An antibody Fv against the Lys82 to Phe93 face of a bacterial guanylate kinase

The surface covered by this binder is a strongly charged helix, together with the loop that follows it, the target's N-terminal tip and part of a second helix. It belongs to guanylate kinase from Candidatus Liberibacter solanacearum, an enzyme that uses ATP to turn GMP into GDP; the sequence shown may be one domain of it. The structures and binding outcomes described here were all computed, and none was measured in a laboratory.

Target sequence: MSHIFVLMGKAGVGKTSIAKRVVEESYNLTYPLGTTTRKPRRDEKDGVDYRFISLKRFKEWDKQGRFIETTVYRNEHYGLLKQDILELMDKEFDVLTILTPDGLDVFKKRFGKKVTSIFITPPSEKRVKSEEDISETTGKPNPR

Starting binder, VH and VL: VH: EVQLVESGGGLVQPGGSLRLSCAASGYDLGDAFINWVRQAPGKGLEWMGWIFTGDGIAIYADSVKGRFTFSLDTSKSTAYLQMNSLRAEDTAVYYCARKDLGSLEDYWGQGTLVTVSS VL: DIQMTQSPSSLSASVGDRVTITCKASQNVRNNLAWYQQKPGKAPKALIYSASSLQSGVPYRFSGSGSGTDFTLTISSLQPEDFATYYCQQYLYLPKTFGQGTKVEIK

A model of the two together, with the target as the first chain:
């Protein structure tokens, strides 16, 4: 039975790093592919790090209601496709993702009891630093 | 108990079109994956894709992408397979198979025969 | 596409025999493997999902094992109603793919 886990927590608590480590150490848990309009970096591959698409296609898919959640970060669009979640559930994977509170509400409305949120608290708040997670949406780590 | 009944098969000329139905008996479609699978005479099984009944999102195998379209009529608890530009190699028994969201078990209809001949 | 190769292609066995059918995937499919039974003129019927989990209503004489690339369907005591063709299917990668089938004939 597939289940969806949503990591929640303050910006900078390391949600993305934690999610990736948990997935790497789990047998049936996976992190869904994000979709973005930014260009891939030198060390990134399409279909591995993100699905990289044009802004025109992103807006077209957004109009068609294909995204669960979208956001804008540094003038680039990021989103999580419904199709990418459904494919993982069809394959009987459990899904681990990071969403905004609004995105979590969408997931709970759609998937109900299959959604569990996990709140992460840092050991020291004042020393949590660096790249803010505030603009993070579904399926994307902080940009470098 | 979930029962699926395919219908709409028949004889069609190459280049023609046909629409198959997959009706869920006595029960709403709910949230499920409806898989379409075909079997050419004397051959094995070929997965063609699925449609998710909750929101109509569909995934297609490359062999049928562009020519075949999955759709739903939730008011009739029915999934459809629209087949266009049919070819002789599309001759097969067509099955629909249902897997409910969160279930690992699936259930198949009895199939409907499509024959494409010139 | 992931190729699924079944062995043997066909077999004959007597009522009461233990029958073993193997399925090999061309790459690792984890435990995302199903087994189906198809009788002549009928739709496939699901037997096993997740490599080893028995579908509801399937007799306990059927069992599945394996993971990764090597999988086995076992019928512990063959019955006359088990005359059929058996297919494995991987569903980790798209397109989902079936093995070529194994025909089981009762002597």
């Amino acid at each position: 039975m597939s289940h969806i886990f949503v990591l929640m927590g303050k910006a900078g608590v390391g949600k993305t790093s934690i999610a990736k480590r948990v997935v790497e150490e789990s047998y049936n848990l996976t992190y869904p592919l994000g979709t973005t309009t930014r260009k891939p970096r030198r060390d990134e591959k399409d279909g591995v790090d993100y699905r990289f698409i044009s802004l025109k296609r992103f807006k077209e898919w957004d109009k068609q209601g294909r995204f669960i959640e979208t956001t804008v970060y540094r003038n680039e669009h990021y989103g999580l496709l419904k199709q990418d979640i459904l494919e993982l559930m069809d394959k009987e994977f459990d899904v681990l993702t990071i969403l905004t509170p609004d995105g979590l509400d969408v997931f709970k409305k759609r998937f109900g009891k299959k959604v569990t949120s996990i709140f992460i608290t840092p050991p020291s708040e004042k020393r949590v630093k660096s790249e803010e997670d505030i603009s993070e949406t579904t399926g994307k780590p902080n940009p470098r | 108990e979930v029962q699926l009944v395919e219908s709409g098969g028949g004889l069609v000329q190459p280049g023609g079109s046909l629409r198959l139905s997959c009706a869920a008996s006595g029960y709403d479609l709910g949230d499920a994956f409806i898989n379409w699978v075909r079997q050419a005479p004397g051959k094995g099984l070929e997965w063609m894709g699925w449609i998710f009944t909750g929101d109509g999102i569909a995934i297609y195998a490359d062999s049928v992408k562009g020519r075949f379209t999955f759709s739903l009529d939730t008011s009739k608890s029915t999934a459809y397979l629209q087949m266009n530009s049919l070819r002789a190699e599309d001759t097969a028994v067509y099955y629909c198979a249902r897997k409910d969201l969160g279930s690992l078990e699936d259930y198949w209809g009895q199939g409907t025969l499509v024959t494409v001949s010139s | 596409d992931i190729q699924m190769t079944q062995s043997p292609s066909s077999l004959s066995a007597s009522v009461g025999d233990r029958v073993t059918i193997t399925c090999k995937a061309s790459q690792n499919v984890r435990n995302n493997l199903a087994w189906y039974q198809q009788k002549p003129g009928k739709a496939p019927k699901a037997l096993i999902y997740s490599a080893s989990s028995l579908q509801s209503g399937v007799p306990y004489r059927f069992s599945g094992s394996g993971s990764g690339t090597d999988f086995t369907l076992t019928i512990s005591s063959l019955q006359p109603e088990d005359f059929a063709t058996y297919y494995c299917q991987q569903y980790l990668y798209l397109p989902k793919t079936f093995g070529q089938g194994t025909k089981v004939e009762i002597k």

Residues are numbered sequentially along each chain as shown, not by an antibody numbering scheme. On the target, the main helix offered Lys82, Gln83, Leu86, Glu87, Met89, Asp90 and Lys91, with Glu92 and Phe93 just beyond it. In the starting model, VH Phe33, Phe52 and Ile57 packed around Leu86, while VH Ile59 lay against Gln83 and Glu87. Asp90 received a hydrogen bond from VH Trp50 and salt bridges from VH Lys99 and VL Lys96. VL covered the far end, where Tyr91 met Glu92, and Arg30 and Leu92 packed on Phe93. This design was the first baseline.

The first mutant carried three CDR-H3 mutations in VH: p.Leu104Gln, p.Glu105Arg and p.Asp106Glu. Leu104 had packed on target Glu92, while Glu105 and Asp106 had no steady contact. Together the mutations were predicted to be neutral, and the baseline stayed as it was. Gln104 still packed on Glu92, and positions 105 and 106 still touched nothing steadily. The one gain was packing of VL Tyr91 on target Lys91. With so little changed at the interface, a neutral result was unsurprising.

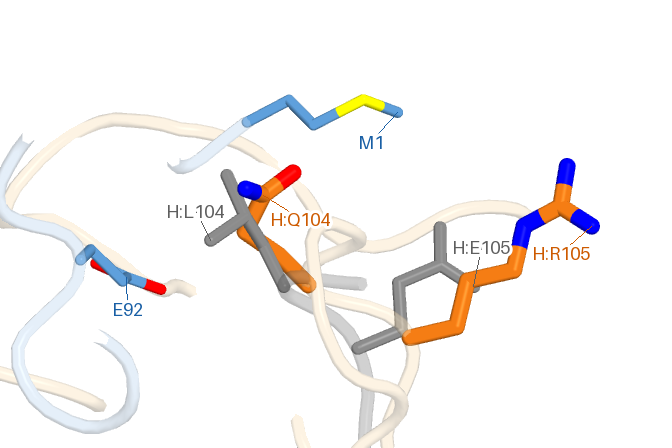
VH p.Leu104Gln and p.Glu105Arg, old side chains in gray and new ones in orange, near target Met1 and Glu92 in blue. Here and below, any dashes link polar atoms that lie close in one sampled model; the text goes by what most predictions agree on, which may be fewer bonds.

Next came VL p.Leu94Ile in CDR-L3, where the leucine had made only slight contact with target Glu87 and Lys91. This mutation was predicted to be deleterious, so the baseline was kept. Ile94 had no steady contact with the target. The lost contact was so small to begin with that it does not convincingly explain the result.

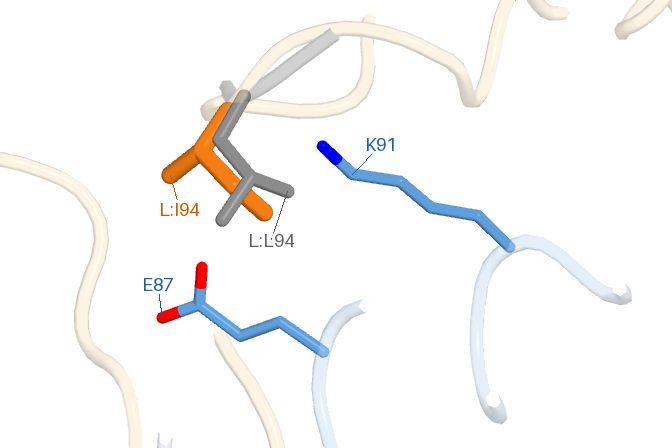
VL p.Leu94Ile beside target Glu87 and Lys91.

In CDR-H2, VH p.Asp55Thr replaced an acid that sat close to target Lys82, Leu86 and Arg110 but touched them only lightly. The mutant was predicted to be strongly deleterious and was not carried forward. The model could not place it reliably, so its contacts cannot be read. A likely reason is the loss of negative charge beside two basic target residues, since threonine is polar but uncharged.

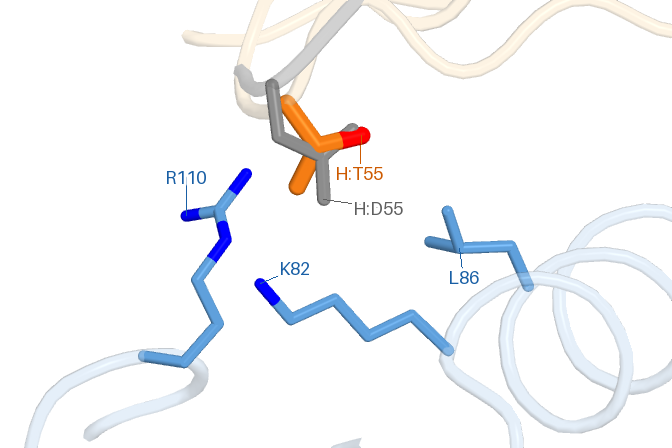
VH p.Asp55Thr laid onto the earlier design's pose, near target Lys82, Leu86 and Arg110.

Also in CDR-H2, VH p.Ile59Glu changed a residue that had packed on target Gln83 and Glu87. A strongly deleterious effect was predicted, leaving the baseline unchanged. Again no dependable placement emerged. The probable problem was an acid set down next to the target's own Glu87, where like charges repel, in place of a greasy side chain.

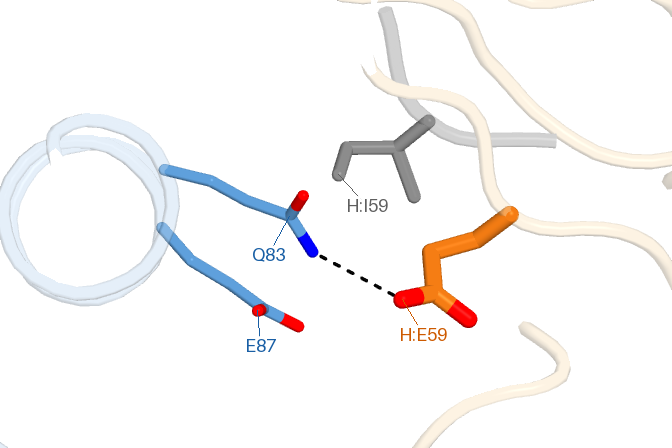
VH p.Ile59Glu near target Gln83 and Glu87.

Another triple mutant combined VH p.Asp55Gln, VH p.Lys99Arg and VL p.Leu92Arg. Asp55 had its light contacts near Lys82, Leu86 and Arg110. Lys99, in CDR-H3, had formed a salt bridge with Asp90 and a hydrogen bond to that residue's backbone. Leu92, in CDR-L3, had packed on Phe93 while its own backbone hydrogen-bonded to Lys91. The combination was predicted to be strongly deleterious, and the baseline stood. No reliable pose was found, so the damage cannot be divided among the three. Glutamine did remove the charge at position 55, which may have contributed.

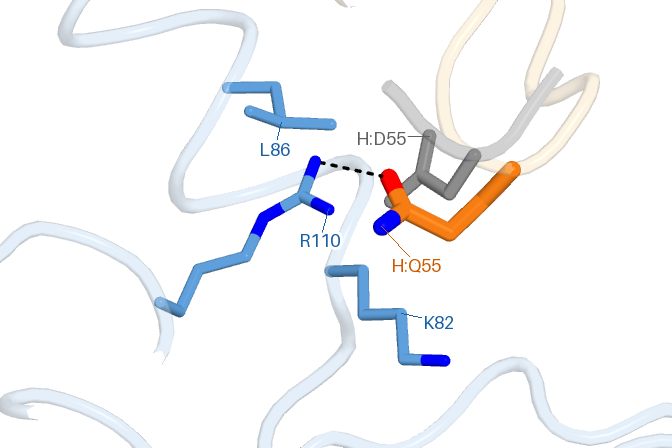
VH p.Asp55Gln near target Lys82, Leu86 and Arg110.

VH p.Asp55Arg then tested the same CDR-H2 position with a basic side chain in place of the lightly touching aspartate. It, too, was predicted to be strongly deleterious, and the mutant was set aside. Its placement could not be trusted. Charge offers a plausible account: arginine would put a positive group near Lys82 and Arg110, which should repel it.

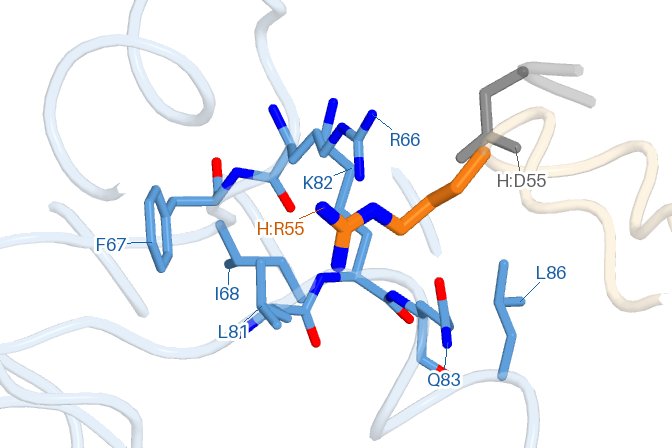
VH p.Asp55Arg laid onto the earlier design's pose, with target residues including Arg66, Lys82 and Leu86.

In CDR-H1, VH p.Asp31Val removed an aspartate that had formed a salt bridge with target Arg110. The prediction was strongly deleterious, with no change of baseline. The model gave no dependable view of Val31. Valine cannot pair with a charged arginine, so loss of that salt bridge is the likely cause.

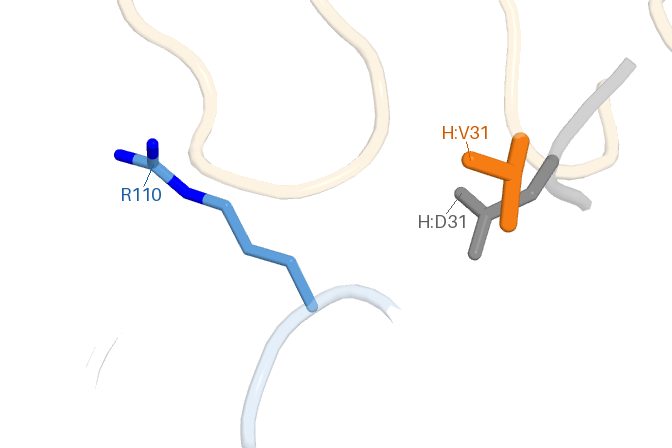
VH p.Asp31Val near target Arg110.

Position 104 of CDR-H3 came up again as a single mutation, VH p.Leu104Thr, with the leucine still packed on target Glu92. This mutation was predicted to be beneficial, and the mutant became the new baseline. Thr104 kept the packing on Glu92. Elsewhere, VH Lys99 added a salt bridge to Glu92, the backbones of VH Gly102 and target Ser2 hydrogen-bonded, and VL Tyr91 packed on Lys91. A small polar side chain may suit the charged Glu92 better than leucine, although polarity alone cannot be the whole story, because the triple mutant with Gln104 was neutral.

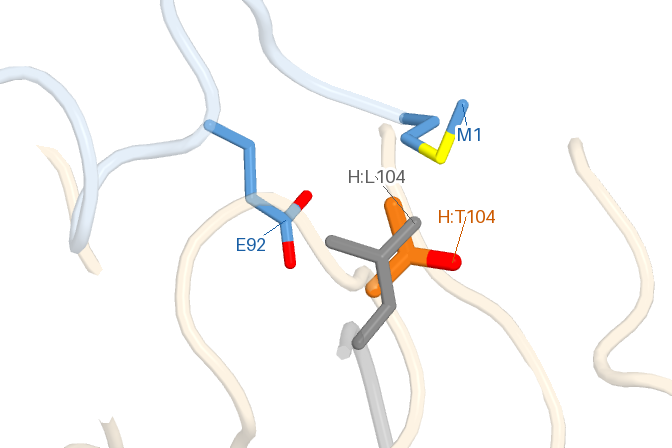
VH p.Leu104Thr near target Met1 and Glu92.

From that baseline, VH p.Leu101Phe altered a CDR-H3 leucine that packed on target Met89, Phe111 and Lys114. The effect was predicted to be beneficial, and this mutant in turn became the baseline. Phe101 kept all three contacts and also packed on Ile4 and Leu86. Its larger aromatic surface probably filled this mostly hydrophobic patch more fully.

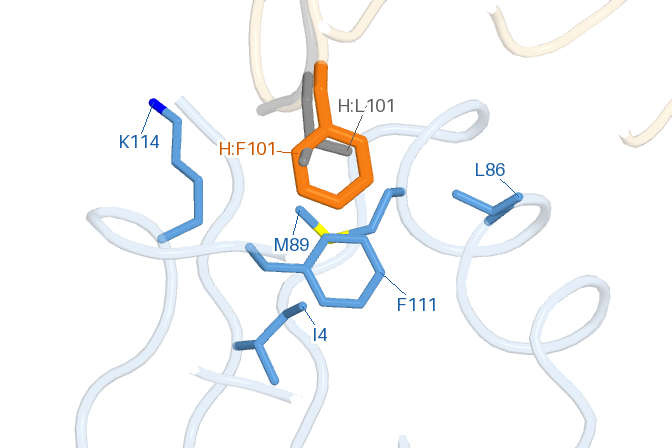
VH p.Leu101Phe among target Ile4, Leu86, Met89, Phe111 and Lys114.

Three VL mutations followed together: p.Asn31His in CDR-L1, and p.Tyr91Phe and p.Leu92Glu in CDR-L3. Asn31 had brushed target Tyr27. Tyr91 had packed on Lys91 and Glu92 and hydrogen-bonded to Glu92, while Leu92 had packed on Phe93 and made a backbone hydrogen bond to Lys91. The set was predicted to be strongly deleterious, and the baseline did not move. His31 gained packing and a hydrogen bond with Tyr27, but Phe91 lost the hydrogen bond to Glu92, and Glu92 of VL no longer packed on target Phe93. The hydrogen bonds from VL Arg30 to the backbone of Tyr27 and from VL Asn32 to that of Lys91 also disappeared. These losses plausibly outweighed the gain, but no single mutation can be blamed.

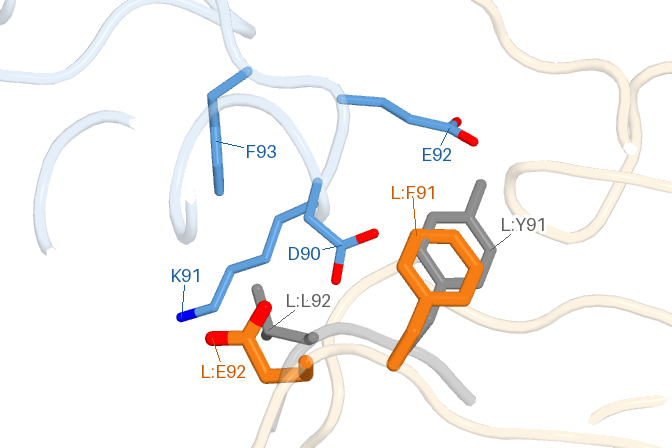
VL p.Tyr91Phe and p.Leu92Glu near target Asp90, Lys91, Glu92 and Phe93.

VH p.Asp55Glu returned to CDR-H2, where Asp55 in the current baseline formed a salt bridge with target Arg110. The change was predicted to be neutral, so the baseline remained. Glu55 held the salt bridge to Arg110 and added both packing and a salt bridge with Lys82. Keeping the negative charge probably explains why this mutation was tolerated, though the extra contact brought no predicted advantage.

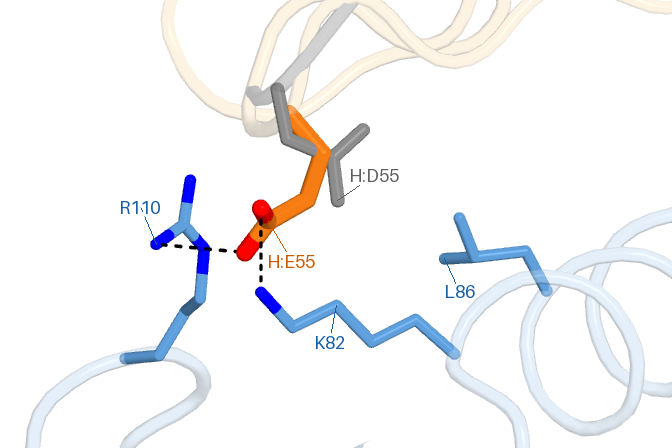
VH p.Asp55Glu near target Lys82, Leu86 and Arg110.

The same p.Asp55Glu then appeared alongside VH p.Asp106Glu in CDR-H3 and VL p.Asn32Arg in CDR-L1. Asp55 bridged to Arg110, Asp106 had no steady contact, and Asn32 hydrogen-bonded to the backbone of target Lys91. This triple mutant was predicted to be beneficial, and all three mutations entered the baseline. Glu55 kept its bridge to Arg110, and Glu106 still touched nothing steadily. Arg32 hydrogen-bonded to Asn28 and to the backbone of Lys91 and Glu92, and packed on Glu92 and Phe93. The longer, positively charged side chain is the likeliest source of the gain, but it was not tested alone.

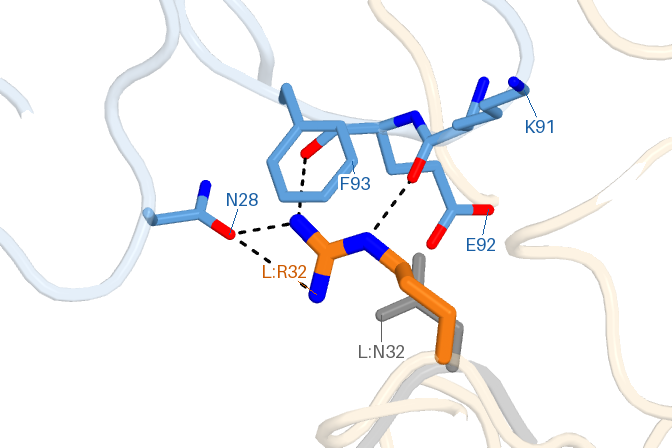
VL p.Asn32Arg near target Asn28, Lys91, Glu92 and Phe93.

A further triple mutant joined VH p.Phe52Ile and p.Gly54Tyr, both in CDR-H2, with VL p.Leu92Trp in CDR-L3. Phe52 had packed on target Leu86, Gly54 had just reached Arg110, and Leu92 had packed on Phe93 with its backbone hydrogen-bonded to Lys91. Strongly deleterious was the prediction, and none of the three was kept. No trustworthy pose was available. Bulk added at positions 54 and 92 may have been hard to fit, but the mutations cannot be separated.

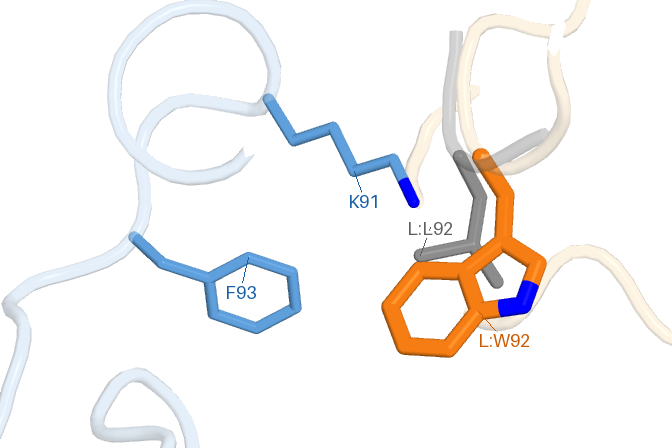
VL p.Leu92Trp near target Lys91 and Phe93.

In CDR-H1, VH p.Phe33Pro replaced an aromatic residue that had packed on target Leu86, Met89 and Asp90. The mutant was predicted to be strongly deleterious, and the baseline held. Pro33 made only marginal contact with Asp90. VH Trp50 lost its hydrogen bond and packing with Asp90, and VH Ile57 lost its packing on Leu86. New contacts from VH Phe101 to Asp90 and VL Ser50 to Glu92 did not make up for this. The smaller, non-aromatic proline probably left the center of the interface poorly filled.

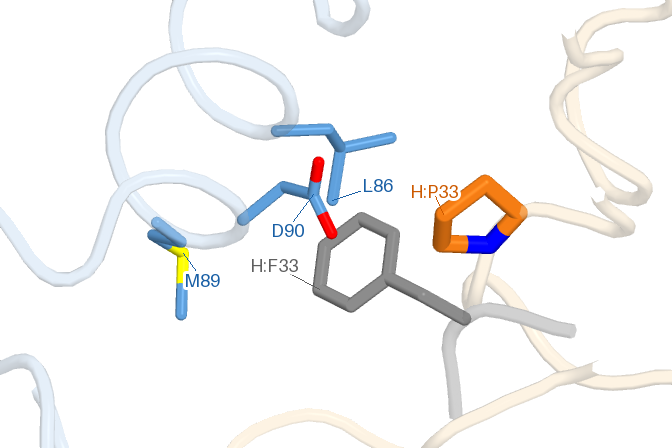
VH p.Phe33Pro near target Leu86, Met89 and Asp90.

VL p.Leu94Val revisited CDR-L3, where Leu94 now packed on target Glu87. It was predicted to be neutral, and the baseline was retained. Val94 had no steady contact, while VH Ser103 gained packing on Met1. Ile94 had also lost its contact, yet fared worse in the earlier baseline, so contacts at this position do not explain the difference.

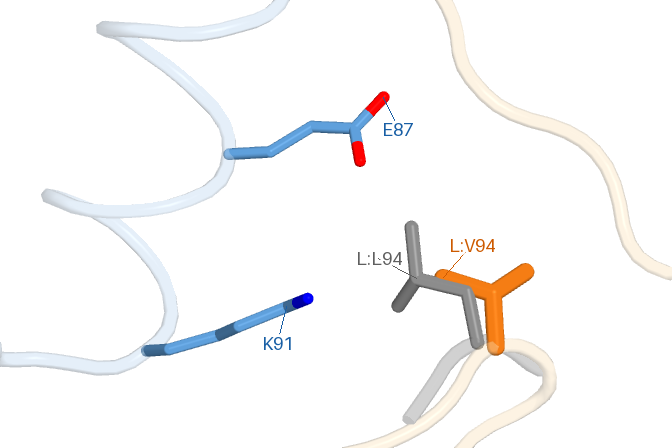
VL p.Leu94Val near target Glu87 and Lys91.

VH p.Ser103Phe enlarged a CDR-H3 serine that had only grazed target Met1 and Glu92. The mutation was predicted to be deleterious, and Ser103 stayed. Phe103 packed on Met1, the backbone of VH Gly54 hydrogen-bonded to Arg110, and VH Glu55 added a salt bridge with Lys82. The contacts therefore do not explain the decline; a cost of placing a bulky hydrophobic ring here is possible but not shown.

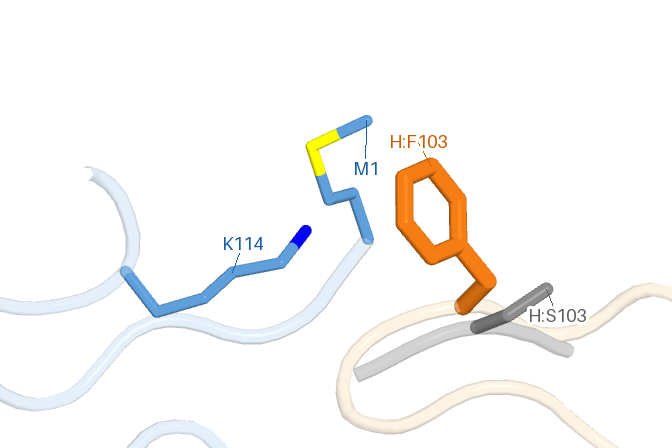
VH p.Ser103Phe near target Met1 and Lys114.

The best design overall was therefore the mutant that combined VH p.Asp55Glu, p.Leu101Phe, p.Leu104Thr and p.Asp106Glu with VL p.Asn32Arg. Relative to the starting design, the five mutations together were predicted to be strongly beneficial.

Final binder, VH and VL: VH: EVQLVESGGGLVQPGGSLRLSCAASGYDLGDAFINWVRQAPGKGLEWMGWIFTGEGIAIYADSVKGRFTFSLDTSKSTAYLQMNSLRAEDTAVYYCARKDFGSTEEYWGQGTLVTVSS VL: DIQMTQSPSSLSASVGDRVTITCKASQNVRNRLAWYQQKPGKAPKALIYSASSLQSGVPYRFSGSGSGTDFTLTISSLQPEDFATYYCQQYLYLPKTFGQGTKVEIK

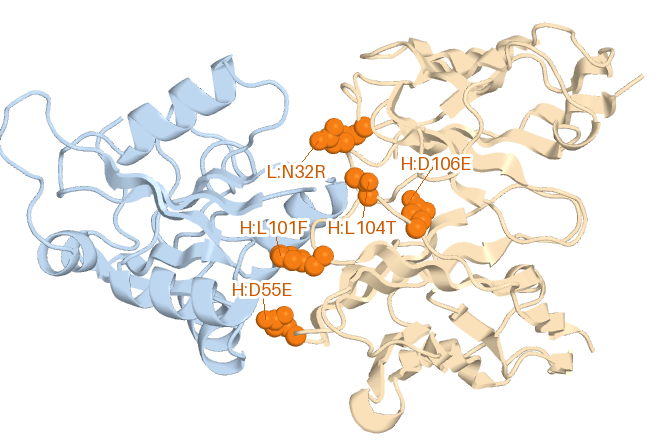
The whole final complex, target in pale blue and binder in pale orange, with side chains that differ from the starting design as orange spheres.

For this target, the predictions favor a binder that matches charge at the edges and fills the hydrophobic ground between them. Near Arg110 and Lys82, VH positions 31 and 55 call for acids: valine at 31 and threonine or arginine at 55 were heavily penalized, while aspartate and glutamate at 55 were about equal. Around Leu86 and Met89, VH 33 favors phenylalanine over proline, and VH 101 favors phenylalanine over leucine. VH 59 should stay hydrophobic rather than acidic beside Glu87. At VH 104, threonine is the best supported choice, and large hydrophobic residues at VH 103 are best avoided.

On the VL side, arginine at 32 looks promising for the loop around Asn28, Glu92 and Phe93, with the caution that it arrived in company. VL Leu92 is best left alone, since every mutant that changed it fared badly, though always alongside other mutations. At VL 94, leucine remains the safe choice, with valine tolerated. VH Lys99 and VL Lys96 both pair with Asp90 in the final model and are sensible to keep, but Lys99 was changed only in combination and Lys96 was never tested.